Substitutions in a minibinder against a Microbacteriaceae glycerol operon regulatory protein

The starting design was a 66-residue helical minibinder, modelled with its second and third helices against a glycerol operon regulatory protein from Microbacteriaceae. All structures and effects described here were computed, and none was measured in the laboratory.

Target sequence: MVTMIQSVQRAAQILRHVADHPRIQATEIAQHVGLSGPTAHHLLSTLVQEGLLRKDSRRSYELGPAAEHIADSTLRQMRPSAELREALNELAAETGESCYLTQWRGDQIRVVAVVEGAHAVRVSGLVVGYAANIHARVGARVMLAFADAELREWALAGYDYVAVTPHTLRSRRELDDELERIRATSIALDREQLQIGVYSASAPVRTEAGVVAALSLTAPVERFAAHEDQYLAMLRRCAELPIRSTGAPGVPE

Starting design: MEENFKEKLEEVKKKYEELKEESEKNGGDEESERKVRILEMLFKAYEKLNMYGRQRLVKKIKKFLD

Predicted starting complex, target first:
């Protein structure tokens, strides 16, 4: 049993709440954490002095430069193995398209690396750290498909199937049907389900320990359709490139 | 509303017990049994989590039950 230091606990709660609601007023923060206005003000002032929050001219709060530094450090900690990065770079070089890697981080599924190909197209959410819309992201579907049932249910408990496009999967049933297809074929396809005009594909990167990442590519509909068989073959081959001997024991989970 | 976590936890526990009773009364209704199994998996995960994880999980369970 851990003895909790309440002021630290409150400060952490404030930080998480502000991260979710940028430019939030002090009164709402106080209400959320169950504190009086004066007590909340003291904590907020301390967090501003430590640089974890910043206060704007309208007396609202957002994350400050110390929080940005911490975030940069955590993103560096997500860096995938050299073998995974080599597979990612090869797929981008061979296809000329934007490619990315996705991995589990606790109950979240995050983009952990991105390489823009020579023909790159901007795709919403194609940034390191992105964790939203796991029903619409092709790499997230791969990670869900091969997850243990407990982890999958943890990630999907209370999940909102937001329509990102008219083609987005909208229910757990639709998602489960897609996950079964992915398990059967080892390929996930996204035809404009995350962004109109964009197709994406993803394949699992497997080891004897299971699926450790999803390797993905994304392209405009016209290019993807013109090269689909080639892109899928390259994707499957590159997903197998992190073929490691058992020479990397103790790889972190 | 920090005290809210303990109230939310008790609320979701009460709803779980209600759902479990309904599942038993319905003679093994497949959907009710599935929801009970999912909740039991989530409560097992709860025991393994630190406070941050527990708070996040209880929010997810509440949305799952709504």
């Amino acid at each position: 049993m851990v003895t909790m230091i309440q002021s630290v606990q409150r400060a952490a709660q404030i930080l998480r709440h502000v991260a979710d609601h940028p430019r939030i007023q002090a009164t709402e923060i106080a209400q959320h954490v169950g504190l009086s206005g004066p007590t909340a003000h003291h904590l907020l002032s301390t967090l501003v002095q430590e640089g974890l929050l910043r206060k704007d001219s309208r007396r609202s709060y957002e994350l400050g430069p110390a929080a940005e530094h911490i975030a940069d450090s955590t993103l560096r900690q997500m860096r995938p193995s050299a073998e995974l990065r080599e597979a990612l770079n090869e797929l981008a070089a061979e296809t000329g398209e934007s490619c990315y890697l996705t991995q589990w981080r606790g109950d979240q599924i995050r983009v952990v690396a991105v390489v823009e190909g020579a023909h790159a197209v901007r795709v919403s959410g194609l940034v390191v750290g992105y964790a939203a819309n796991i029903h619409a992201r092709v790499g997230a579907r791969v990670m869900l498909a091969f997850a243990d049932a407990e982890l999958r249910e943890w990630a999907l408990a209370g999940y909102d199937y937001v329509a990102v496009t008219p083609h987005t999967l909208r229910s757990r049933r639709e998602l489960d049907d897609e996950l079964e297809r992915i398990r059967a074929t080892s390929i996930a396809l996204d035809r404009e389900q995350l962004q109109i005009g964009v197709y994406s594909a993803s394949a699992p990167v497997r080891t004897e320990a299971g699926v450790v990442a999803a390797l993905s590519l994304t392209a405009p509909v016209e290019r993807f359709a013109a090269h689909e068989d080639q892109y899928l073959a390259m994707l499957r081959r590159c997903a197998e490139l992190p073929i490691r001997s058992t020479g990397a024991p103790g790889v972190p989970e | 509303m920090e005290e809210n976590f303990k109230e939310k936890l008790e609320e979701v526990k009460k709803k779980y017990e209600e759902l479990k009773e309904e599942s038993e009364k319905n003679g093994g209704d497949e959907e009710s049994e599935r929801k009970v199994r999912i909740l039991e998996m989530l409560f097992k995960a709860y025991e393994k989590l630190n406070m941050y994880g527990r708070q996040r999980l209880v929010k997810k369970i509440k949305k799952f039950l709504d």

On binder helix 2, Ile38, Met41 and Leu42 lay against target Glu153, and the loop residue Leu49 rested on target Trp154. On helix 3, Tyr52 met target Arg16, Arg56 and Lys60 formed salt bridges with target Asp107, and Lys60 and Lys63 hydrogen-bonded to the target backbone. Below, residues belong to the binder unless marked as the target's.

1. With M1I/E2N/A45L, predicted affinity fell. Met1 had made no steady contact, Glu2 had grazed target Gln13 and Val33, and Ala45 in helix 2 had just reached target Glu150. The variant could not be placed reliably, and these slight contacts did not explain why. The starting design remained the parent sequence.

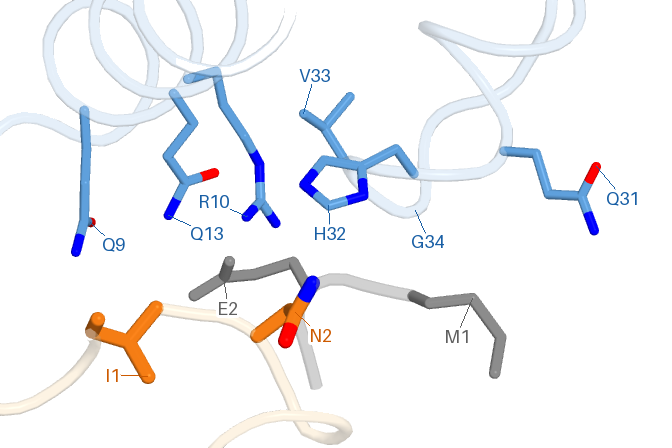
M1I/E2N overlaid on the earlier pose near target Gln13, His32 and Val33, with old side chains gray, new ones orange and target residues blue. Here and below, any dashes link polar atoms that lie close in one sampled model; a bond that most other predictions lack is treated as absent in the text.

2. E2S/A45Y/F64M was predicted to be beneficial and became the parent sequence. Tyr45 packed against target Glu150 and Trp154, plausibly covering surface that alanine was too small to reach. Ser2 made no steady contact, and Met64, like phenylalanine before it, only brushed target Gly158. Arg56 and Leu57 gained packing on target Trp154 and Arg34 paired with target Asp176, although Lys60 lost its salt bridge.

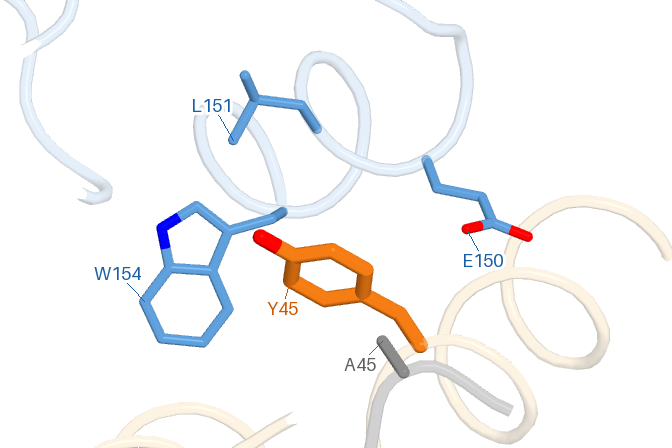
A45Y beside target Glu150, Leu151 and Trp154.

3. M41Y/K60I lowered predicted affinity and was dropped. Tyr41 kept methionine's contacts with target Ala149, Glu150 and Glu153. Ile60 still packed on target Trp154 and Ala157 but had no amine to hydrogen-bond with the backbone. That loss, together with the broken bridge between Arg56 and target Asp107, may have accounted for the decline.

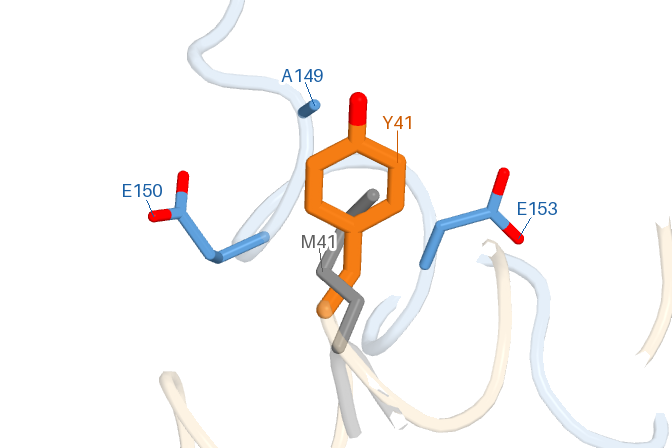
M41Y beside target Ala149, Glu150 and Glu153.

4. K44S/Y52D was predicted to be strongly deleterious and was discarded. Neither residue at position 44 steadily touched the target. Tyr52 had packed on target Arg16, whereas Asp52 held no steady contact despite its complementary charge. Losing this helix 3 contact may have mattered, as may the loss of Arg34's bridge to target Asp176.

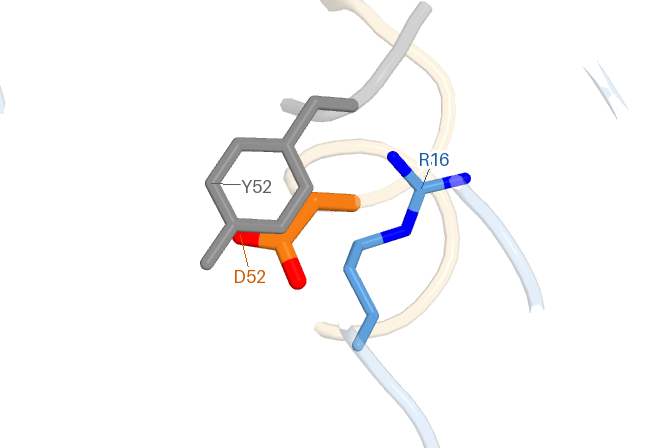
Y52D beside target Arg16.

5. After K48Y/R56D, predicted affinity fell sharply, and the parent sequence was kept. No dependable pose emerged. Lys48 had paired with target Glu150, and Arg56 with target Asp107 while also packing on target Trp154. Both positive charges were removed, and Asp56 would probably repel its former acidic partner.

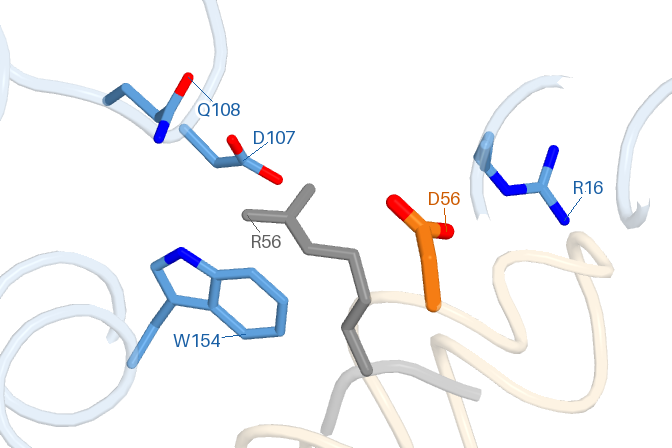
R56D overlaid on the earlier pose, with target Arg16, Asp107 and Trp154.

6. E31D/G53D raised predicted affinity and was carried forward. Position 31 stayed clear of the target. In helix 3, Asp53 packed on target Trp154, which glycine had scarcely reached, so the added side chain may have filled a gap. Lys60 regained its bridge to target Asp107 and Met64 settled on target Ala157, while Lys48 lost its bridge and Arg56 and Lys60 their packing on target Trp154.

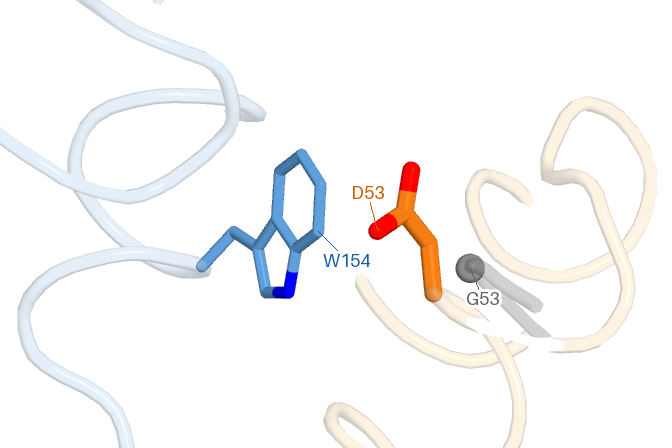
G53D beside target Trp154.

7. M1E/K15R was predicted to be neutral and was not retained. The N-terminal residue exchanged packing on target His32 for packing on target Val33, and position 15 in helix 1 remained out of contact. Both sites appeared peripheral.

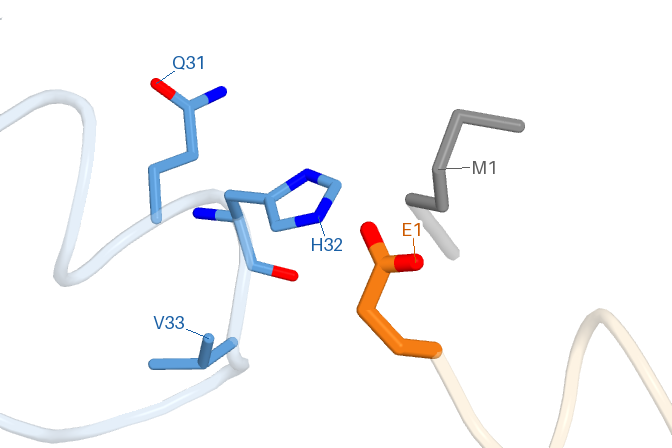
M1E near target Gln31, His32 and Val33, with the old binder overlaid on the new pose.

8. Y45W/Y52N left predicted affinity essentially unchanged, and the parent sequence stood. Trp45 covered target Glu150 and Trp154 as tyrosine had, suggesting that either aromatic ring could serve. Asn52 kept the contact with target Arg16 that aspartate had lost, so a ring did not seem essential there.

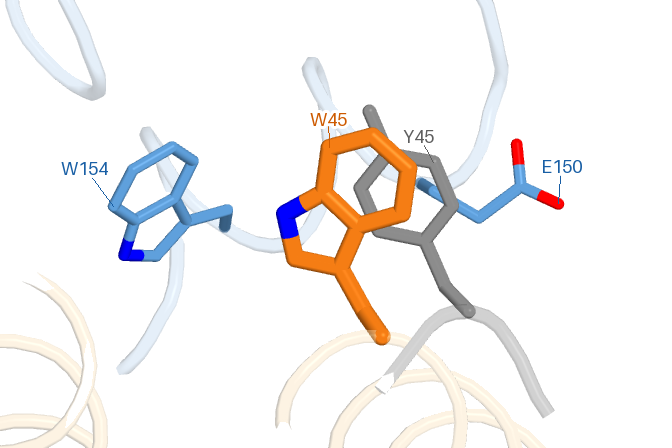
Y45W beside target Glu150 and Trp154.

9. R34K/L49M/R56E caused a large fall in predicted affinity and was set aside. Arg34 had bridged to target Asp176 near target Arg172, Leu49 had packed on target Trp154, and Arg56 had bridged to target Asp107. The variant's placement was uncertain. As in round 5, an acid replaced Arg56, making charge repulsion a likely contributor, though it was never tested alone.

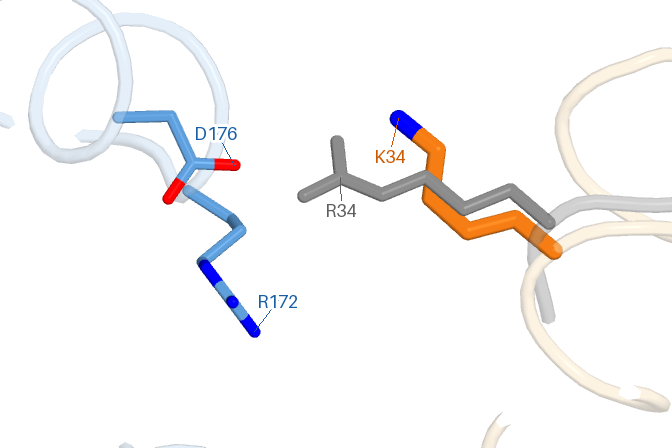
R34K beside target Arg172 and Asp176.

10. For M1K/L49F/D53G, the predicted effect was strongly deleterious, and none was kept. Lys1 lost methionine's contact with target His32, while Phe49 still packed on target Trp154. Gly53 again barely reached that ring, and the Lys60 bridge and Met64 packing gained in round 6 disappeared. This supported a role for Asp53 without excluding a cost from the bulkier Phe49.

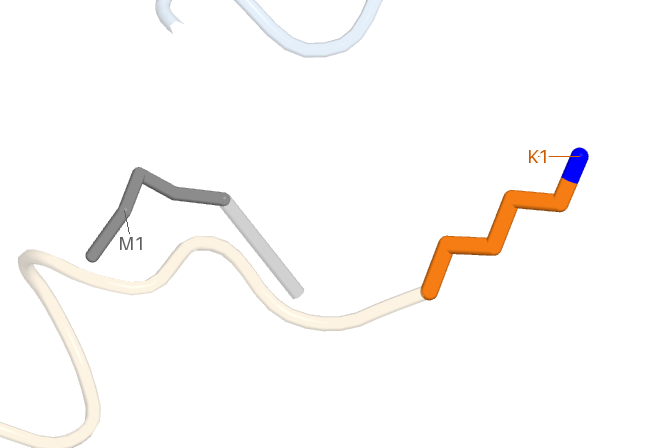
M1K, with the old binder overlaid on the new pose and no target residue close enough to draw.

11. Predicted affinity fell steeply with I38L/L57Y, which was not adopted. Leu38 added target Ala157 to its contact with target Glu153, and Tyr57 hydrogen-bonded to target Asp107 while still touching target Trp154. However, the binder shifted, and Met41, Leu42 and Tyr45 each lost a packing contact. The new side chains may have fitted only by displacing helix 2.

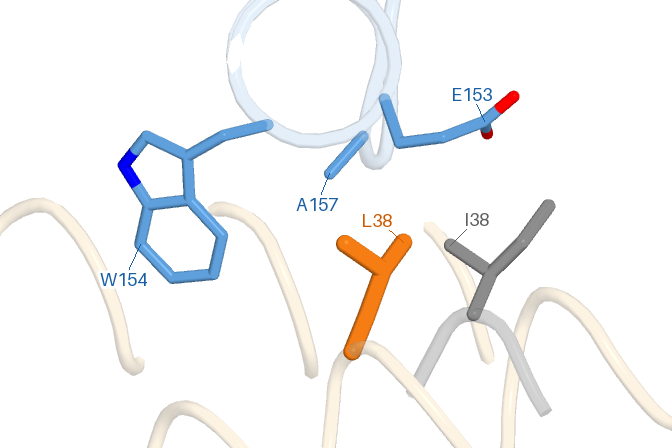
I38L beside target Glu153, Trp154 and Ala157.

12. With I38S/M41I, predicted affinity rose, giving a new parent sequence. Ser38 replaced hydrophobic packing on target Glu153 with a hydrogen bond, a hydroxyl being a natural partner for a carboxylate. Ile41 preserved packing on target Ala149, Glu150 and Glu153. Glu30 gained a bridge to target Arg173, while Lys60 lost its bridge to target Asp107. The two substitutions' contributions could not be separated.

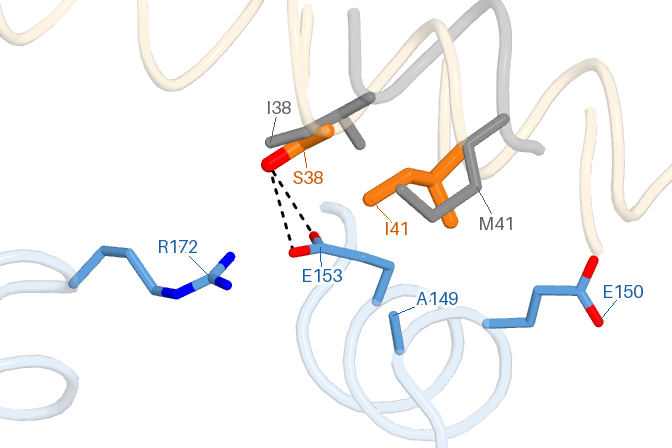
I38S/M41I beside target Ala149, Glu150, Glu153 and Arg172.

13. I41L/D53E was predicted to be markedly deleterious and was abandoned. Leu41 retained only target Glu153 of isoleucine's partners, suggesting that its different branching fitted less well. Glu53 still packed on target Trp154 and no longer lay close to the like-charged target Asp107. Elsewhere, Arg34 lost its salt bridge and Lys63 its hydrogen bond to the backbone of target Gly158.

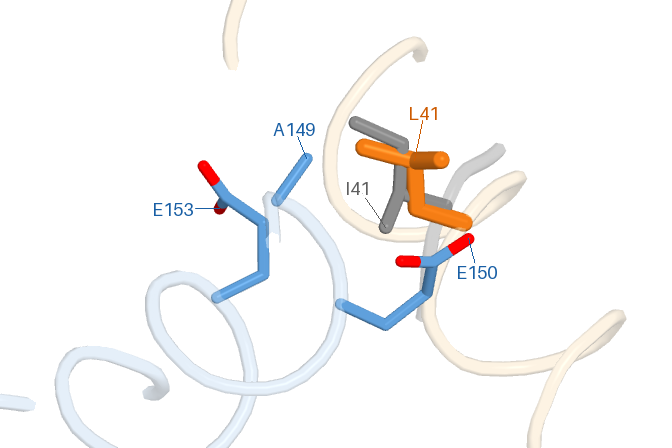
I41L beside target Ala149, Glu150 and Glu153.

14. K15R/N26D/R54K had no appreciable effect on predicted affinity, so the parent sequence continued. Positions 15 and 26 in helix 1 and 54 in helix 3 made no steady target contact before or after, which probably explained their tolerance.

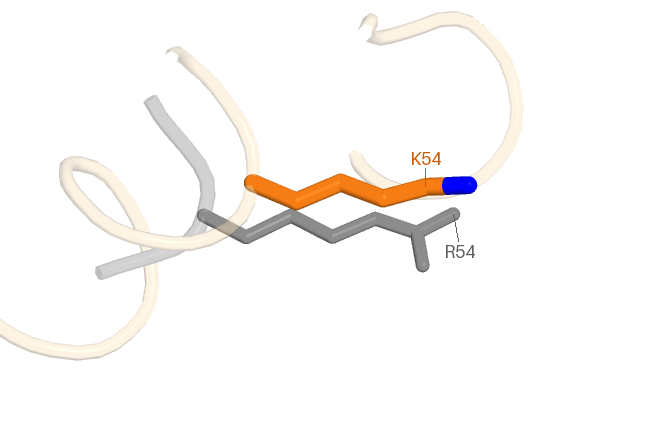
R54K, with no target residue near enough to be shown.

15. D31E/S38T/Y52Q reduced predicted affinity and was not taken forward. Glu31 lost aspartate's faint contact with target Arg173. Thr38 kept the hydrogen bond to target Glu153 and added packing, and Gln52 still met target Arg16. Lys48 and Met64 lost packing contacts, but the cause of the decline was unclear.

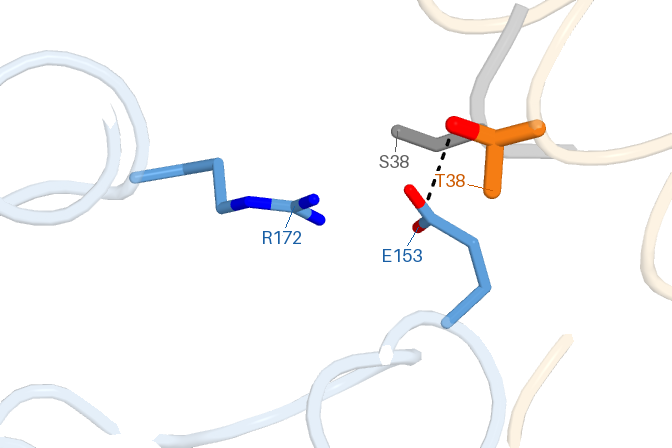
S38T beside target Glu153 and Arg172.

16. S38K/I41F/L57N produced a large drop in predicted affinity and was rejected. The complex could not be modelled with confidence. Ser38 had hydrogen-bonded to target Glu153, Ile41 had packed beside it, and Leu57 had rested on target Trp154. Larger side chains may have crowded helix 2, while polar Asn57 probably suited the indole ring less well.

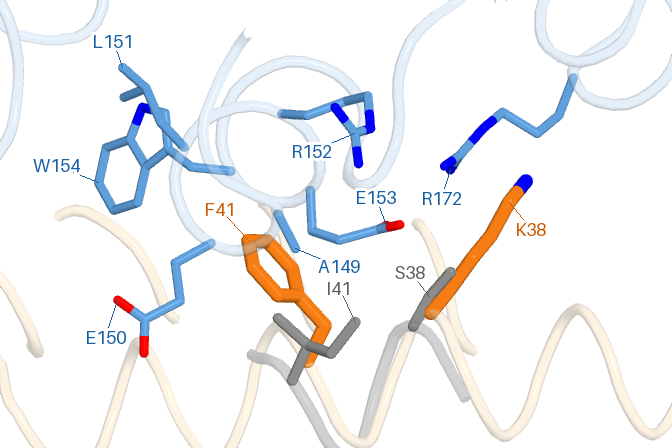
S38K/I41F overlaid on the earlier pose, with target Ala149, Glu150, Glu153 and Trp154.

The best design came from round 12 and carried E2S/E31D/I38S/M41I/A45Y/G53D/F64M. Its interface was modelled with confidence, and its predicted affinity was far above that of the starting design.

Final design: MSENFKEKLEEVKKKYEELKEESEKNGGDEDSERKVRSLEILFKYYEKLNMYDRQRLVKKIKKMLD

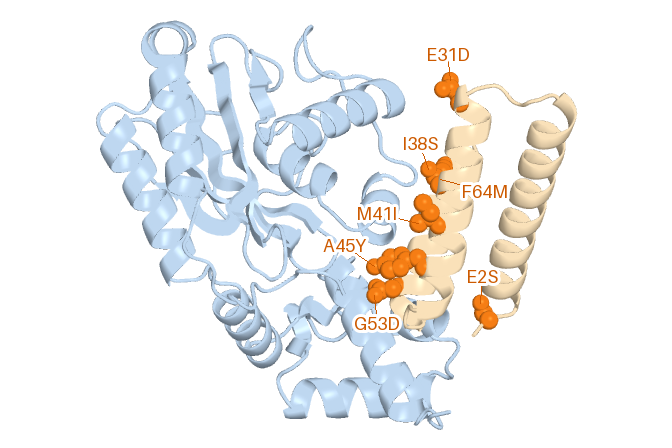
The final complex, with the target pale blue, the binder pale orange and side chains differing from the start as orange spheres.

For this target, the predictions favored enclosing target Trp154 with an aromatic residue at position 45, leucines at 49 and 57, and Asp53 rather than glycine. Along the same target helix, they favored a small hydroxyl at 38 for target Glu153 and isoleucine at 41 across target Ala149, Glu150 and Glu153. Salt bridges surrounded this core: Arg56 to target Asp107, Lys48 to target Glu150, Arg34 to target Asp176, Glu30 to target Arg173 and Lys63 to target Asp160. Lys60 and Lys63 also bonded to the target backbone, and tyrosine or asparagine at 52 maintained contact with target Arg16.

The predictions disfavored variants with an acid at 52 or 56, isoleucine at 60, leucine or an aromatic ring at 41, leucine or lysine at 38, or tyrosine or asparagine at 57. Because every round combined substitutions, these preferences for individual positions remained inferences.